User: The target is a GNAT family acetyltransferase from Catonella, and the binder is a nanobody.

Target sequence: MDFKENSEKIWLENEEGKVVAYVEFPEINGVANVMHTVVDKSLRGQGIAGKLLTALVEKMEKEGRKLELTCSYAIDWFEKNKGHENVLADTKK

Starting nanobody: QVQLVESGGGLVQAGGSLRLSCAASGSLFSFNWVGWYRQAPGKQRELVAAIANNGRTLYADSVKGRFTLSRDNAKNTVYLQMNSLKPEDTAVYYCNVTSLQDYWGQGTQVTVSS

The two are predicted to dock like this:
């Protein structure tokens, strides 16, 4: 999956250059806050949201950054996908 | 289509208060978060506050305790109450909602004089 990224967003574009999926994690108080995880409904059921979050974990590990989870999909994903606590800012997980 | 209209900006003396509104022409229920950003001259836009559809809020440390978000789902509106304003709060304030398309308002100027 050829995701594009910057410091606050990871996204997927279709052949026309339109954004069809993304995760957004703007920095607040020195921590990246996962605020949105969105996949176009025509692409749902293909695991793209999970692939975005996997890419986000890898980005945080590579950059030494920490996440706070504020969107419901990301909260559920991290609960179901254990072993990524090293990128979470809050130890209550 | 979603259109966002910010209002409530203006000129105020330090220590004063303003209440910003972000009204949506579409349903804010389709968005998990509404964010308030600000951009001062010569600076990058920064997220200062955000509110979820369930009322959960986030604040930048620079505004925590002074700014309060609320939302009125019946009116499709998010409010930012800004108290104890300081000259460094001077900026154009934008509301933002995100789905597959980013929706931004045109911004409302807040100017805090000393």
């Amino acid at each position: 999956m050829d995701f594009k990224e910057n410091s606050e967003k990871i996204w997927l574009e279709n052949e026309e250059g339109k954004v069809v999926a993304y995760v957004e994690f703007p920095e607040i108080n020195g921590v990246a806050n996962v605020m949105h995880t969105v996949v176009d409904k025509s692409l749902r059921g293909q695991g793209i949201a999970g692939k975005l979050l996997t890419a986000l974990v890898e980005k945080m590990e590579k950059e030494g950054r920490k996440l706070e989870l504020t969107c419901s999909y990301a909260i559920d994903w991290f609960e179901k996908n254990k072993g990524h606590e090293n990128v979470l800012a809050d130890t209550k997980k | 289509q979603v259109q966002l209209v910010e209002s409530g900006g203006g000129l105020v003396q330090a220590g004063g208060s303003l209440r910003l509104s972000c009204a949506a022409s579409g349903s804010l229920f389709s968005f998990n978060w509404v964010g308030w950003y600000r951009q001062a001259p010569g600076k990058q836009r920064e997220l200062v506050a955000a509110i979820a559809n369930n009322g959960r809020t986030l604040y930048a440390d620079s505004v925590k305790g002074r700014f309060t978000l609320s939302r009125d789902n019946a009116k499709n509106t998010v409010y930012l109450q800004m108290n104890s304003l300081k000259p460094e709060d001077t900026a154009v304030y934008y509301c933002n909602v995100t789905s597959l398309q980013d929706y931004w308002g045109q911004g409302t100027q807040v100017t805090v004089s000393s």

Which site does it cover?

Advisor: Mainly a strand surface, including target V20, Y22, E24, M35 and H36, with loop residues I28, N29 and T70 alongside. Numbering is sequential along each chain rather than by an antibody scheme. All structures and binding effects here come from computation, not measurement.

User: With the starting nanobody as the working design, what does L100Q do?

Advisor: Binder L100, in CDR3, rests against target V20, Y22, V38 and D40. The edit is predicted to destabilize the complex. No reliable pose emerges, but a polar amide probably suits this largely hydrophobic patch poorly.

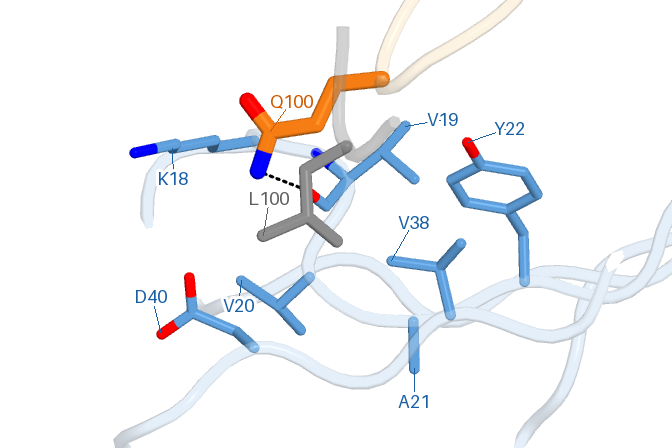
L100Q, with the old side chain gray, the new one orange and target residues, including V20, Y22 and V38, blue. Here and below, any dashes link polar atoms that lie close in one sampled model; only those that persist from model to model count as bonds in the text.

User: What about W33H+L58N+Y59N+L100W?

Advisor: Besides L100, this changes CDR1's W33, which contacts target M35, H36 and T70, and CDR2's L58 and Y59, which meet target N33, T70 and N29. The variant is predicted to destabilize the complex. Its placement is uncertain, and no single edit can be blamed.

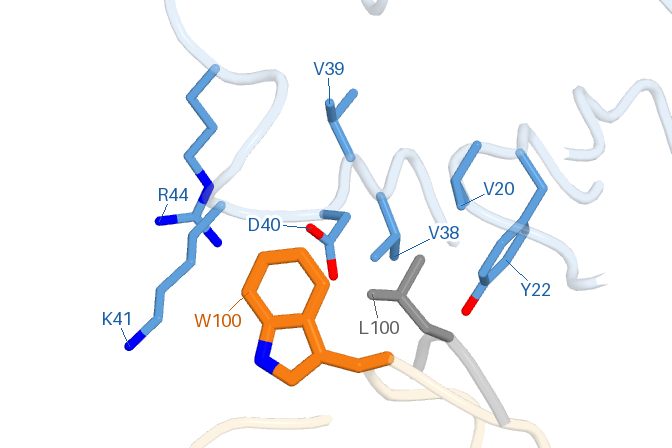
L100W overlaid on the earlier pose, near target V20, Y22 and V38.

User: And W33L+A50S+L58T+L100Y?

Advisor: Three of those positions change again, along with CDR2's A50, which grazes target M35. Strong destabilization is predicted. Without a dependable pose, contacts cannot explain it.

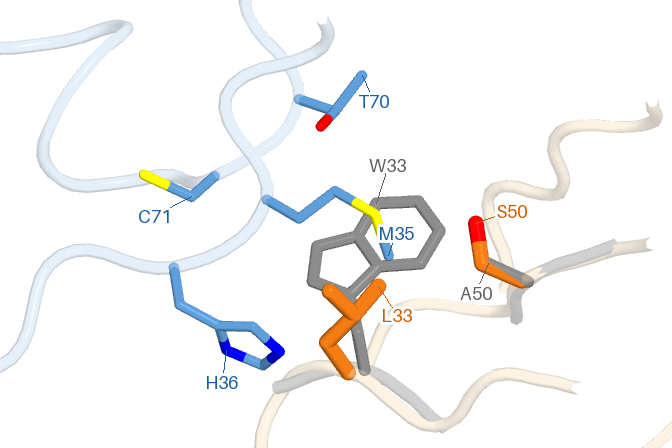
W33L+A50S overlaid on the earlier pose, near target M35, H36 and T70.

User: How does L100M fare?

Advisor: It replaces the leucine lying on target V20, Y22, V38 and D40, and predicted stability is about unchanged, so leucine stays. Methionine trades target D40 for V19, and seems a comparable hydrophobic fit.

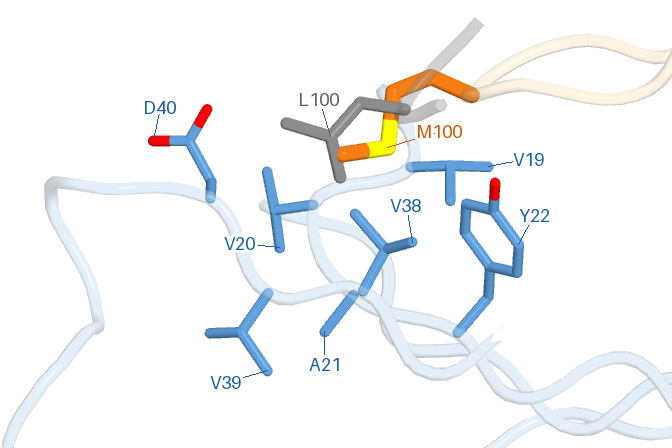
L100M beside target V19, V20, Y22 and V38.

User: What happens with W33R?

Advisor: Binder W33 hydrogen-bonds to the target M35 backbone and leans on M35, H36 and T70. Arginine is predicted to stabilize the complex, and enters the working design. It keeps contact with target M35 and forms a salt bridge with E24, the likely source of the gain. Binder A50 also settles against target M35, while binder N53 and N54 hydrogen-bond to target H36 and the T70 backbone, respectively.

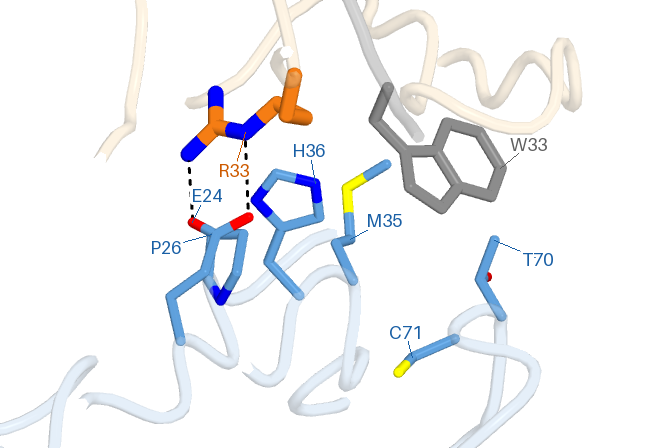
W33R among target E24, M35, H36 and T70.

User: What about R56L?

Advisor: Binder R56, in CDR2, lies against target T70 and hydrogen-bonds to its backbone. The prediction shows essentially no change, and arginine is retained. Leucine keeps the packing without the bond, suggesting that the bond is dispensable.

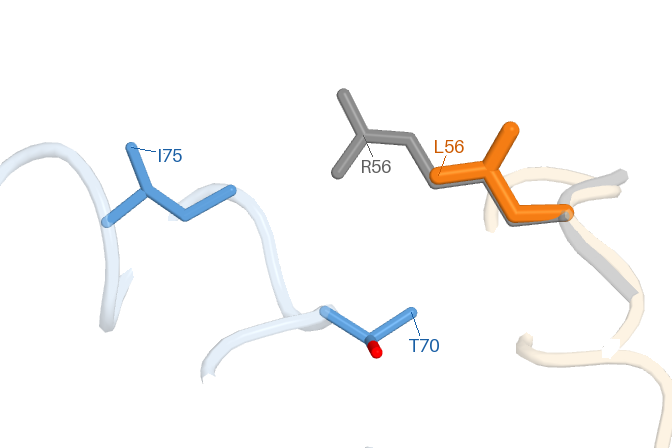
R56L near target T70 and I75.

User: And N32Q+R33Q?

Advisor: In CDR1, N32 brushes target H36, while R33 pairs with target E24 and touches M35. Together the edits are predicted to destabilize the complex greatly. Binder Q32 makes no lasting contact, and Q33 meets target M35 and H36 and hydrogen-bonds to E24. A neutral amide is probably a poor substitute for the charge.

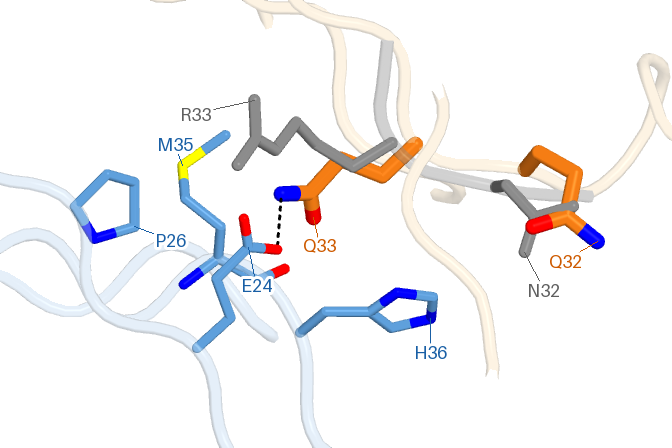
N32Q+R33Q with target E24, M35 and H36.

User: What does R33Q do alone?

Advisor: The same arginine, partner to target E24, is replaced with binder N32 intact. This is predicted to destabilize the complex, though less than the pair, implying that N32Q adds harm there. Glutamine now hydrogen-bonds to target H36, binder N53 loses its own bond to that histidine, and the salt bridge is gone.

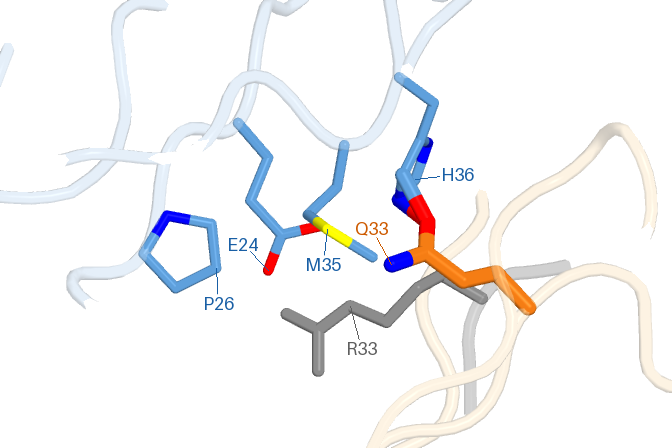
R33Q with target E24, M35 and H36.

User: How about N32G+R33M?

Advisor: These again replace the residues that skim target H36 and pair with target E24. Destabilization is predicted. Binder G32 still skims the histidine, and M33 covers target M35 and H36, but binder A50 loses its packing and N53 its hydrogen bond. Methionine offers length without charge, which may be insufficient.

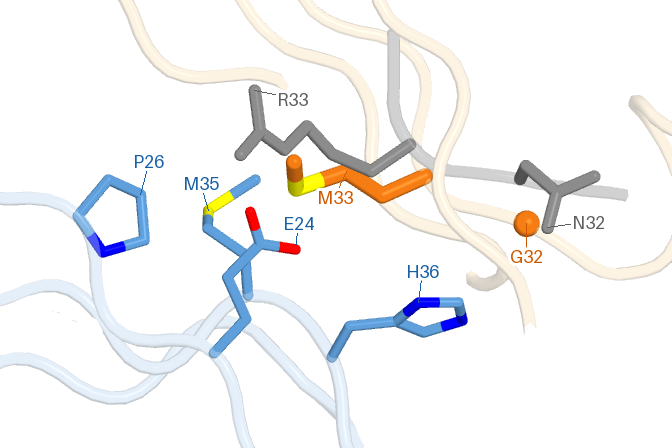
N32G+R33M near target E24, M35 and H36.

User: What comes of N32T+L100M?

Advisor: Binder N32 lightly touches target H36, and L100 currently sits on target V20, Y22 and V38. The pair is predicted to stabilize the complex, so both join R33 in the working design. Binder T32 remains peripheral, while M100 spans target V19, V20, Y22 and D40. The backbone of binder N53 gains a hydrogen bond to target H36, and that of binder S99 switches from target Y22 to K9. A subtle loop shift may be responsible. L100M was neutral in the starting design, but neither edit is isolated in this one.

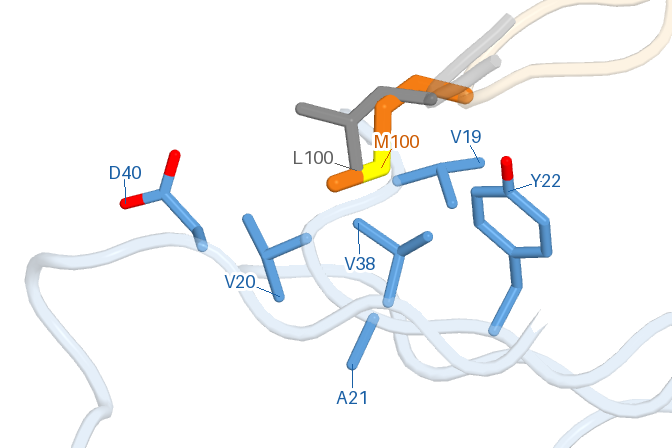
L100M against target V19, V20, Y22 and D40.

User: And R33Y+R56N+M100L+D102T?

Advisor: Binder R33 and CDR3's D102 form salt bridges with target E24 and K9, binder R56 meets target T70, and M100 covers the hydrophobic patch. The variant is predicted to destabilize the complex severely. Binder Y33 lies on target P26, M35 and H36, binder T102 hydrogen-bonds to target K9, and the leucine reaches only target V20. Losing both bridges and much of that packing plausibly explains the drop.

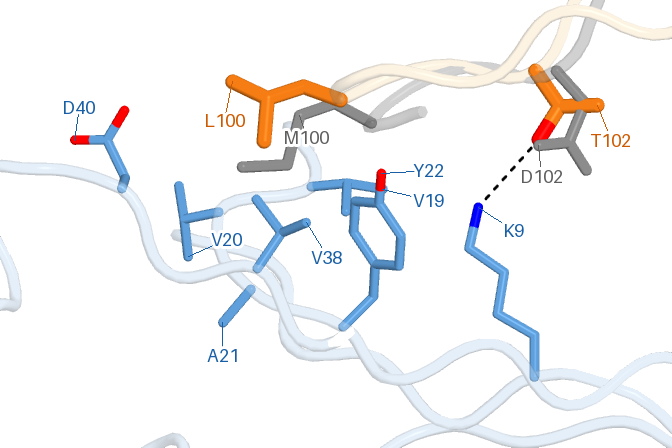
M100L+D102T with target K9, V20 and Y22.

User: What about R33I+M100V?

Advisor: The arginine pairs with target E24, and the methionine contacts target V19, V20, Y22 and D40. A large destabilization is predicted. Isoleucine keeps target M35 and H36 without the bridge, and valine scarcely reaches V19 and Y22. Both branched side chains are probably too short, besides the missing charge.

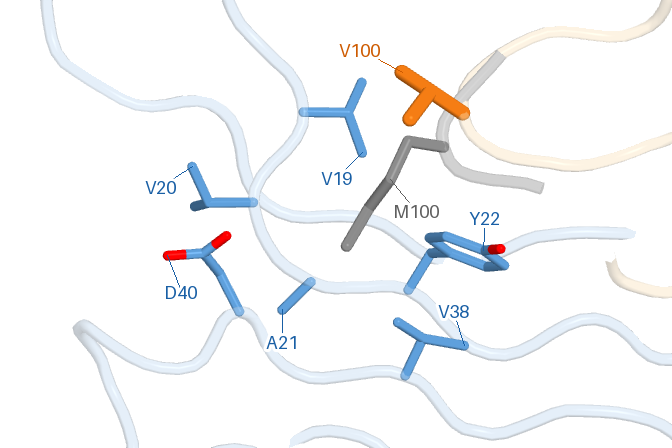
M100V near target V19, V20 and Y22.

User: How does F31W do?

Advisor: Binder F31, in CDR1, makes only glancing contact with target H36. Tryptophan is predicted to destabilize the complex. Its contact is equally faint, so the interface offers no clear explanation.

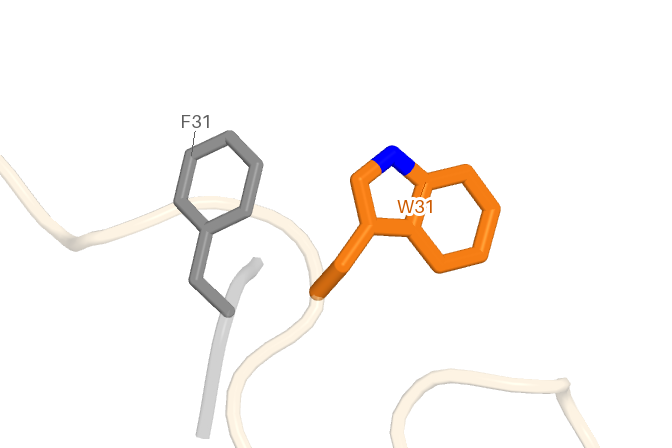
F31W, with no target residue near enough to draw.

User: And F31S+R33N+A52L+N53R?

Advisor: Along with F31 and the bridging R33, this changes two CDR2 residues: A52, at the fringe of target M35, H36 and T70, and N53, which hydrogen-bonds to target H36 through backbone and side chain. The set is predicted to destabilize the complex sharply. No trustworthy pose results, though replacing the partners of both target E24 and H36 may contribute.

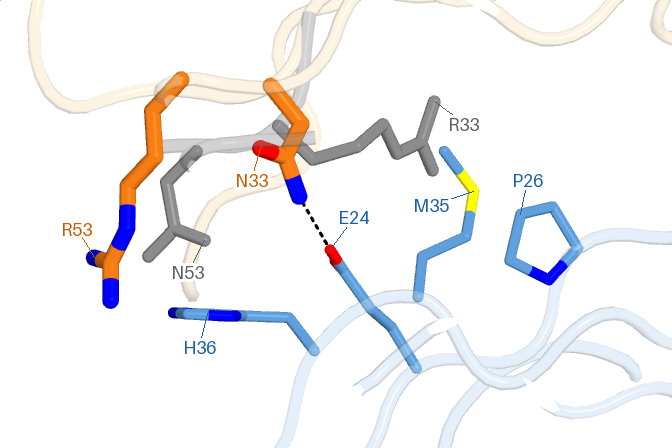
R33N+N53R with target E24, M35 and H36.

User: What does R33M+A52T+L58V+M100F do?

Advisor: Binder L58 now rests on target I28, N33 and M35, while binder R33, A52 and M100 sit as before. The prediction is a destabilized complex. Phenylalanine covers target V19, V20, Y22 and V38, valine keeps target I28 and M35, and threonine hardly engages. The lost bridge to target E24 is a likely contributor.

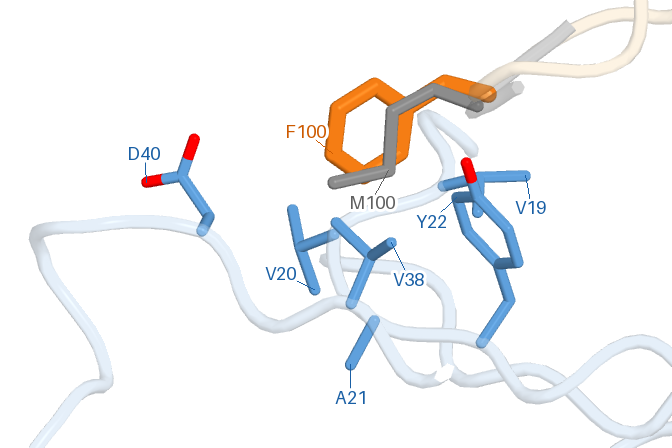
M100F against target V19, V20, Y22 and V38.

User: What about R56S?

Advisor: Binder R56 still supplies packing and a hydrogen bond at target T70. Serine is predicted to destabilize the complex. It only grazes that threonine, and since leucine was tolerated, the lost packing probably matters more than the bond or charge.

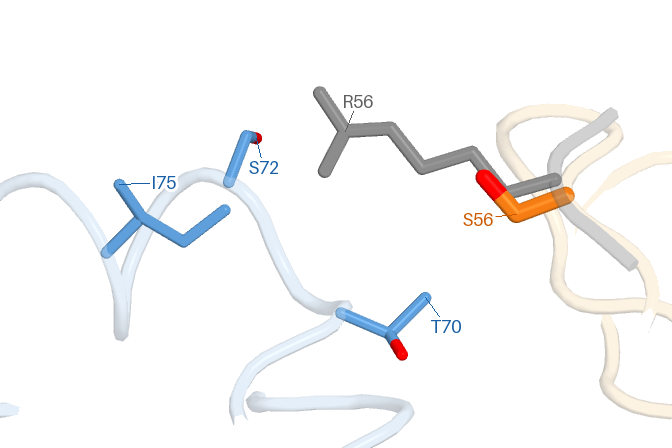
R56S near target T70, S72 and I75.

User: And A52S+N54D+Y59F+S99D?

Advisor: Binder A52 and N54 sit loosely by target T70, while the backbones of binder Y59 and CDR3's S99 bond to target N29 and K9. This variant is predicted to destabilize the complex markedly. Phenylalanine preserves the bond to target N29, the binder D99 backbone turns to target Y22, and binder N53 loses its backbone bond to target H36. Added negative charge may be unwelcome on a surface bearing target E24 and D40, but the cause is unresolved.

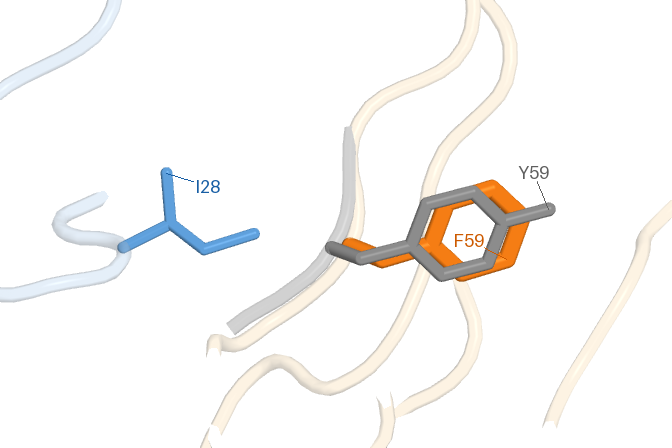
Y59F beside target I28.

User: How about T32D+A52V+T98S+M100F?

Advisor: Binder T32 and A52 brush target H36, CDR3's T98 leans on target E24, and M100 occupies the hydrophobic patch. These edits are predicted to destabilize the complex. Aspartate hydrogen-bonds to target Y22 and H36, serine bonds to E24, valine meets M35 and H36, and phenylalanine fills the patch. However, binder R33 and A50 lose their packing against target M35, and binder L58 leaves target I28, perhaps outweighing the additions.

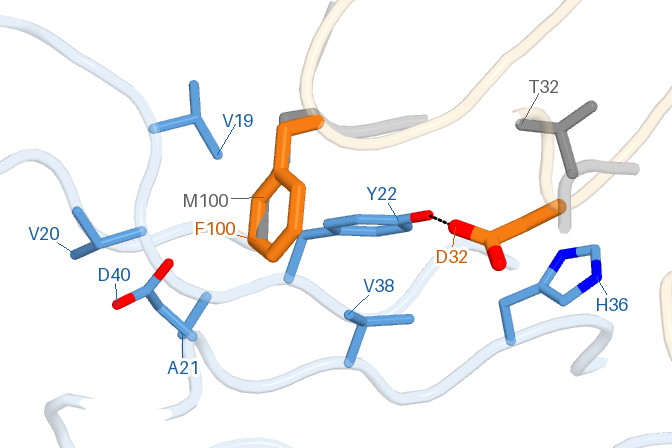
T32D+M100F with target V20, Y22, H36 and V38.

User: What happens with L28I+F31W+R56K+L58V?

Advisor: In CDR1, L28 has no steady contact and F31 skims target H36. Binder R56 meets target T70, and binder L58 touches target I28, N33 and M35. The combination is predicted to stabilize the complex and becomes the working design. Binder I28 and W31 stay peripheral, lysine retains packing against target T70, and binder V58 contacts target I28, now joined by framework A60. These contacts do not clearly explain the gain, and F31W alone was unfavorable, so no single edit earns the credit.

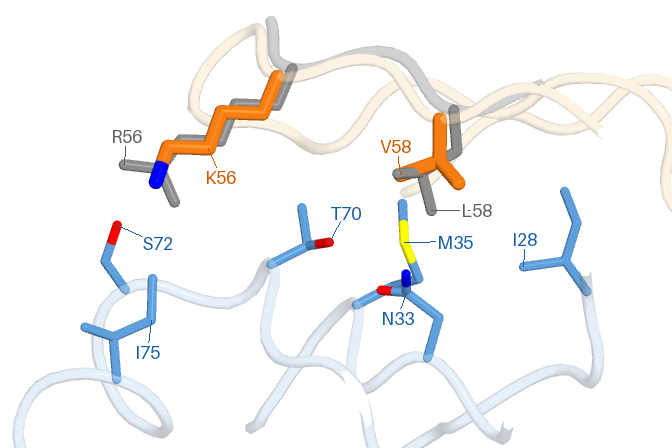
R56K+L58V near target I28, N33, M35 and T70.

User: Which design comes out best overall?

Advisor: The one carrying L28I+F31W+N32T+W33R+R56K+L58V+L100M, which together are predicted to stabilize the complex greatly relative to the start, with a confidently modelled interface.

Final nanobody: QVQLVESGGGLVQAGGSLRLSCAASGSIFSWTRVGWYRQAPGKQRELVAAIANNGKTVYADSVKGRFTLSRDNAKNTVYLQMNSLKPEDTAVYYCNVTSMQDYWGQGTQVTVSS

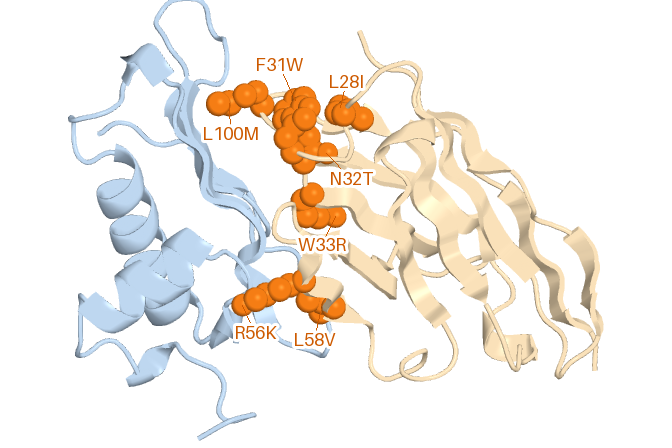
The whole final complex, with the target pale blue, the binder pale orange and side chains that differ from the start as orange spheres.

User: What does this target want from a binder?

Advisor: The predictions favor arginine at binder position 33, long enough to lie along target M35 and H36 and charged to pair with E24. Every variant that removes it fares worse. At binder position 100, they favor a sizeable hydrophobic side chain, methionine or leucine, over target V20 and Y22. Binder position 56 seems to need enough reach to contact target T70, as arginine, leucine and lysine have.

Around these, the favored design keeps binder D102 paired with target K9, binder N53 bonded to target H36, and binder N54 bonded to target T70 and S72. Nonpolar binder L47, V58 and A60 gather around target I28, while the backbones of binder Y59 and D61 hold target N29.

The predictions disfavor an uncharged residue at binder position 33, glutamine at 100 and serine at 56. Valine at 100 and added aspartates also look unpromising, although they appear only alongside other edits.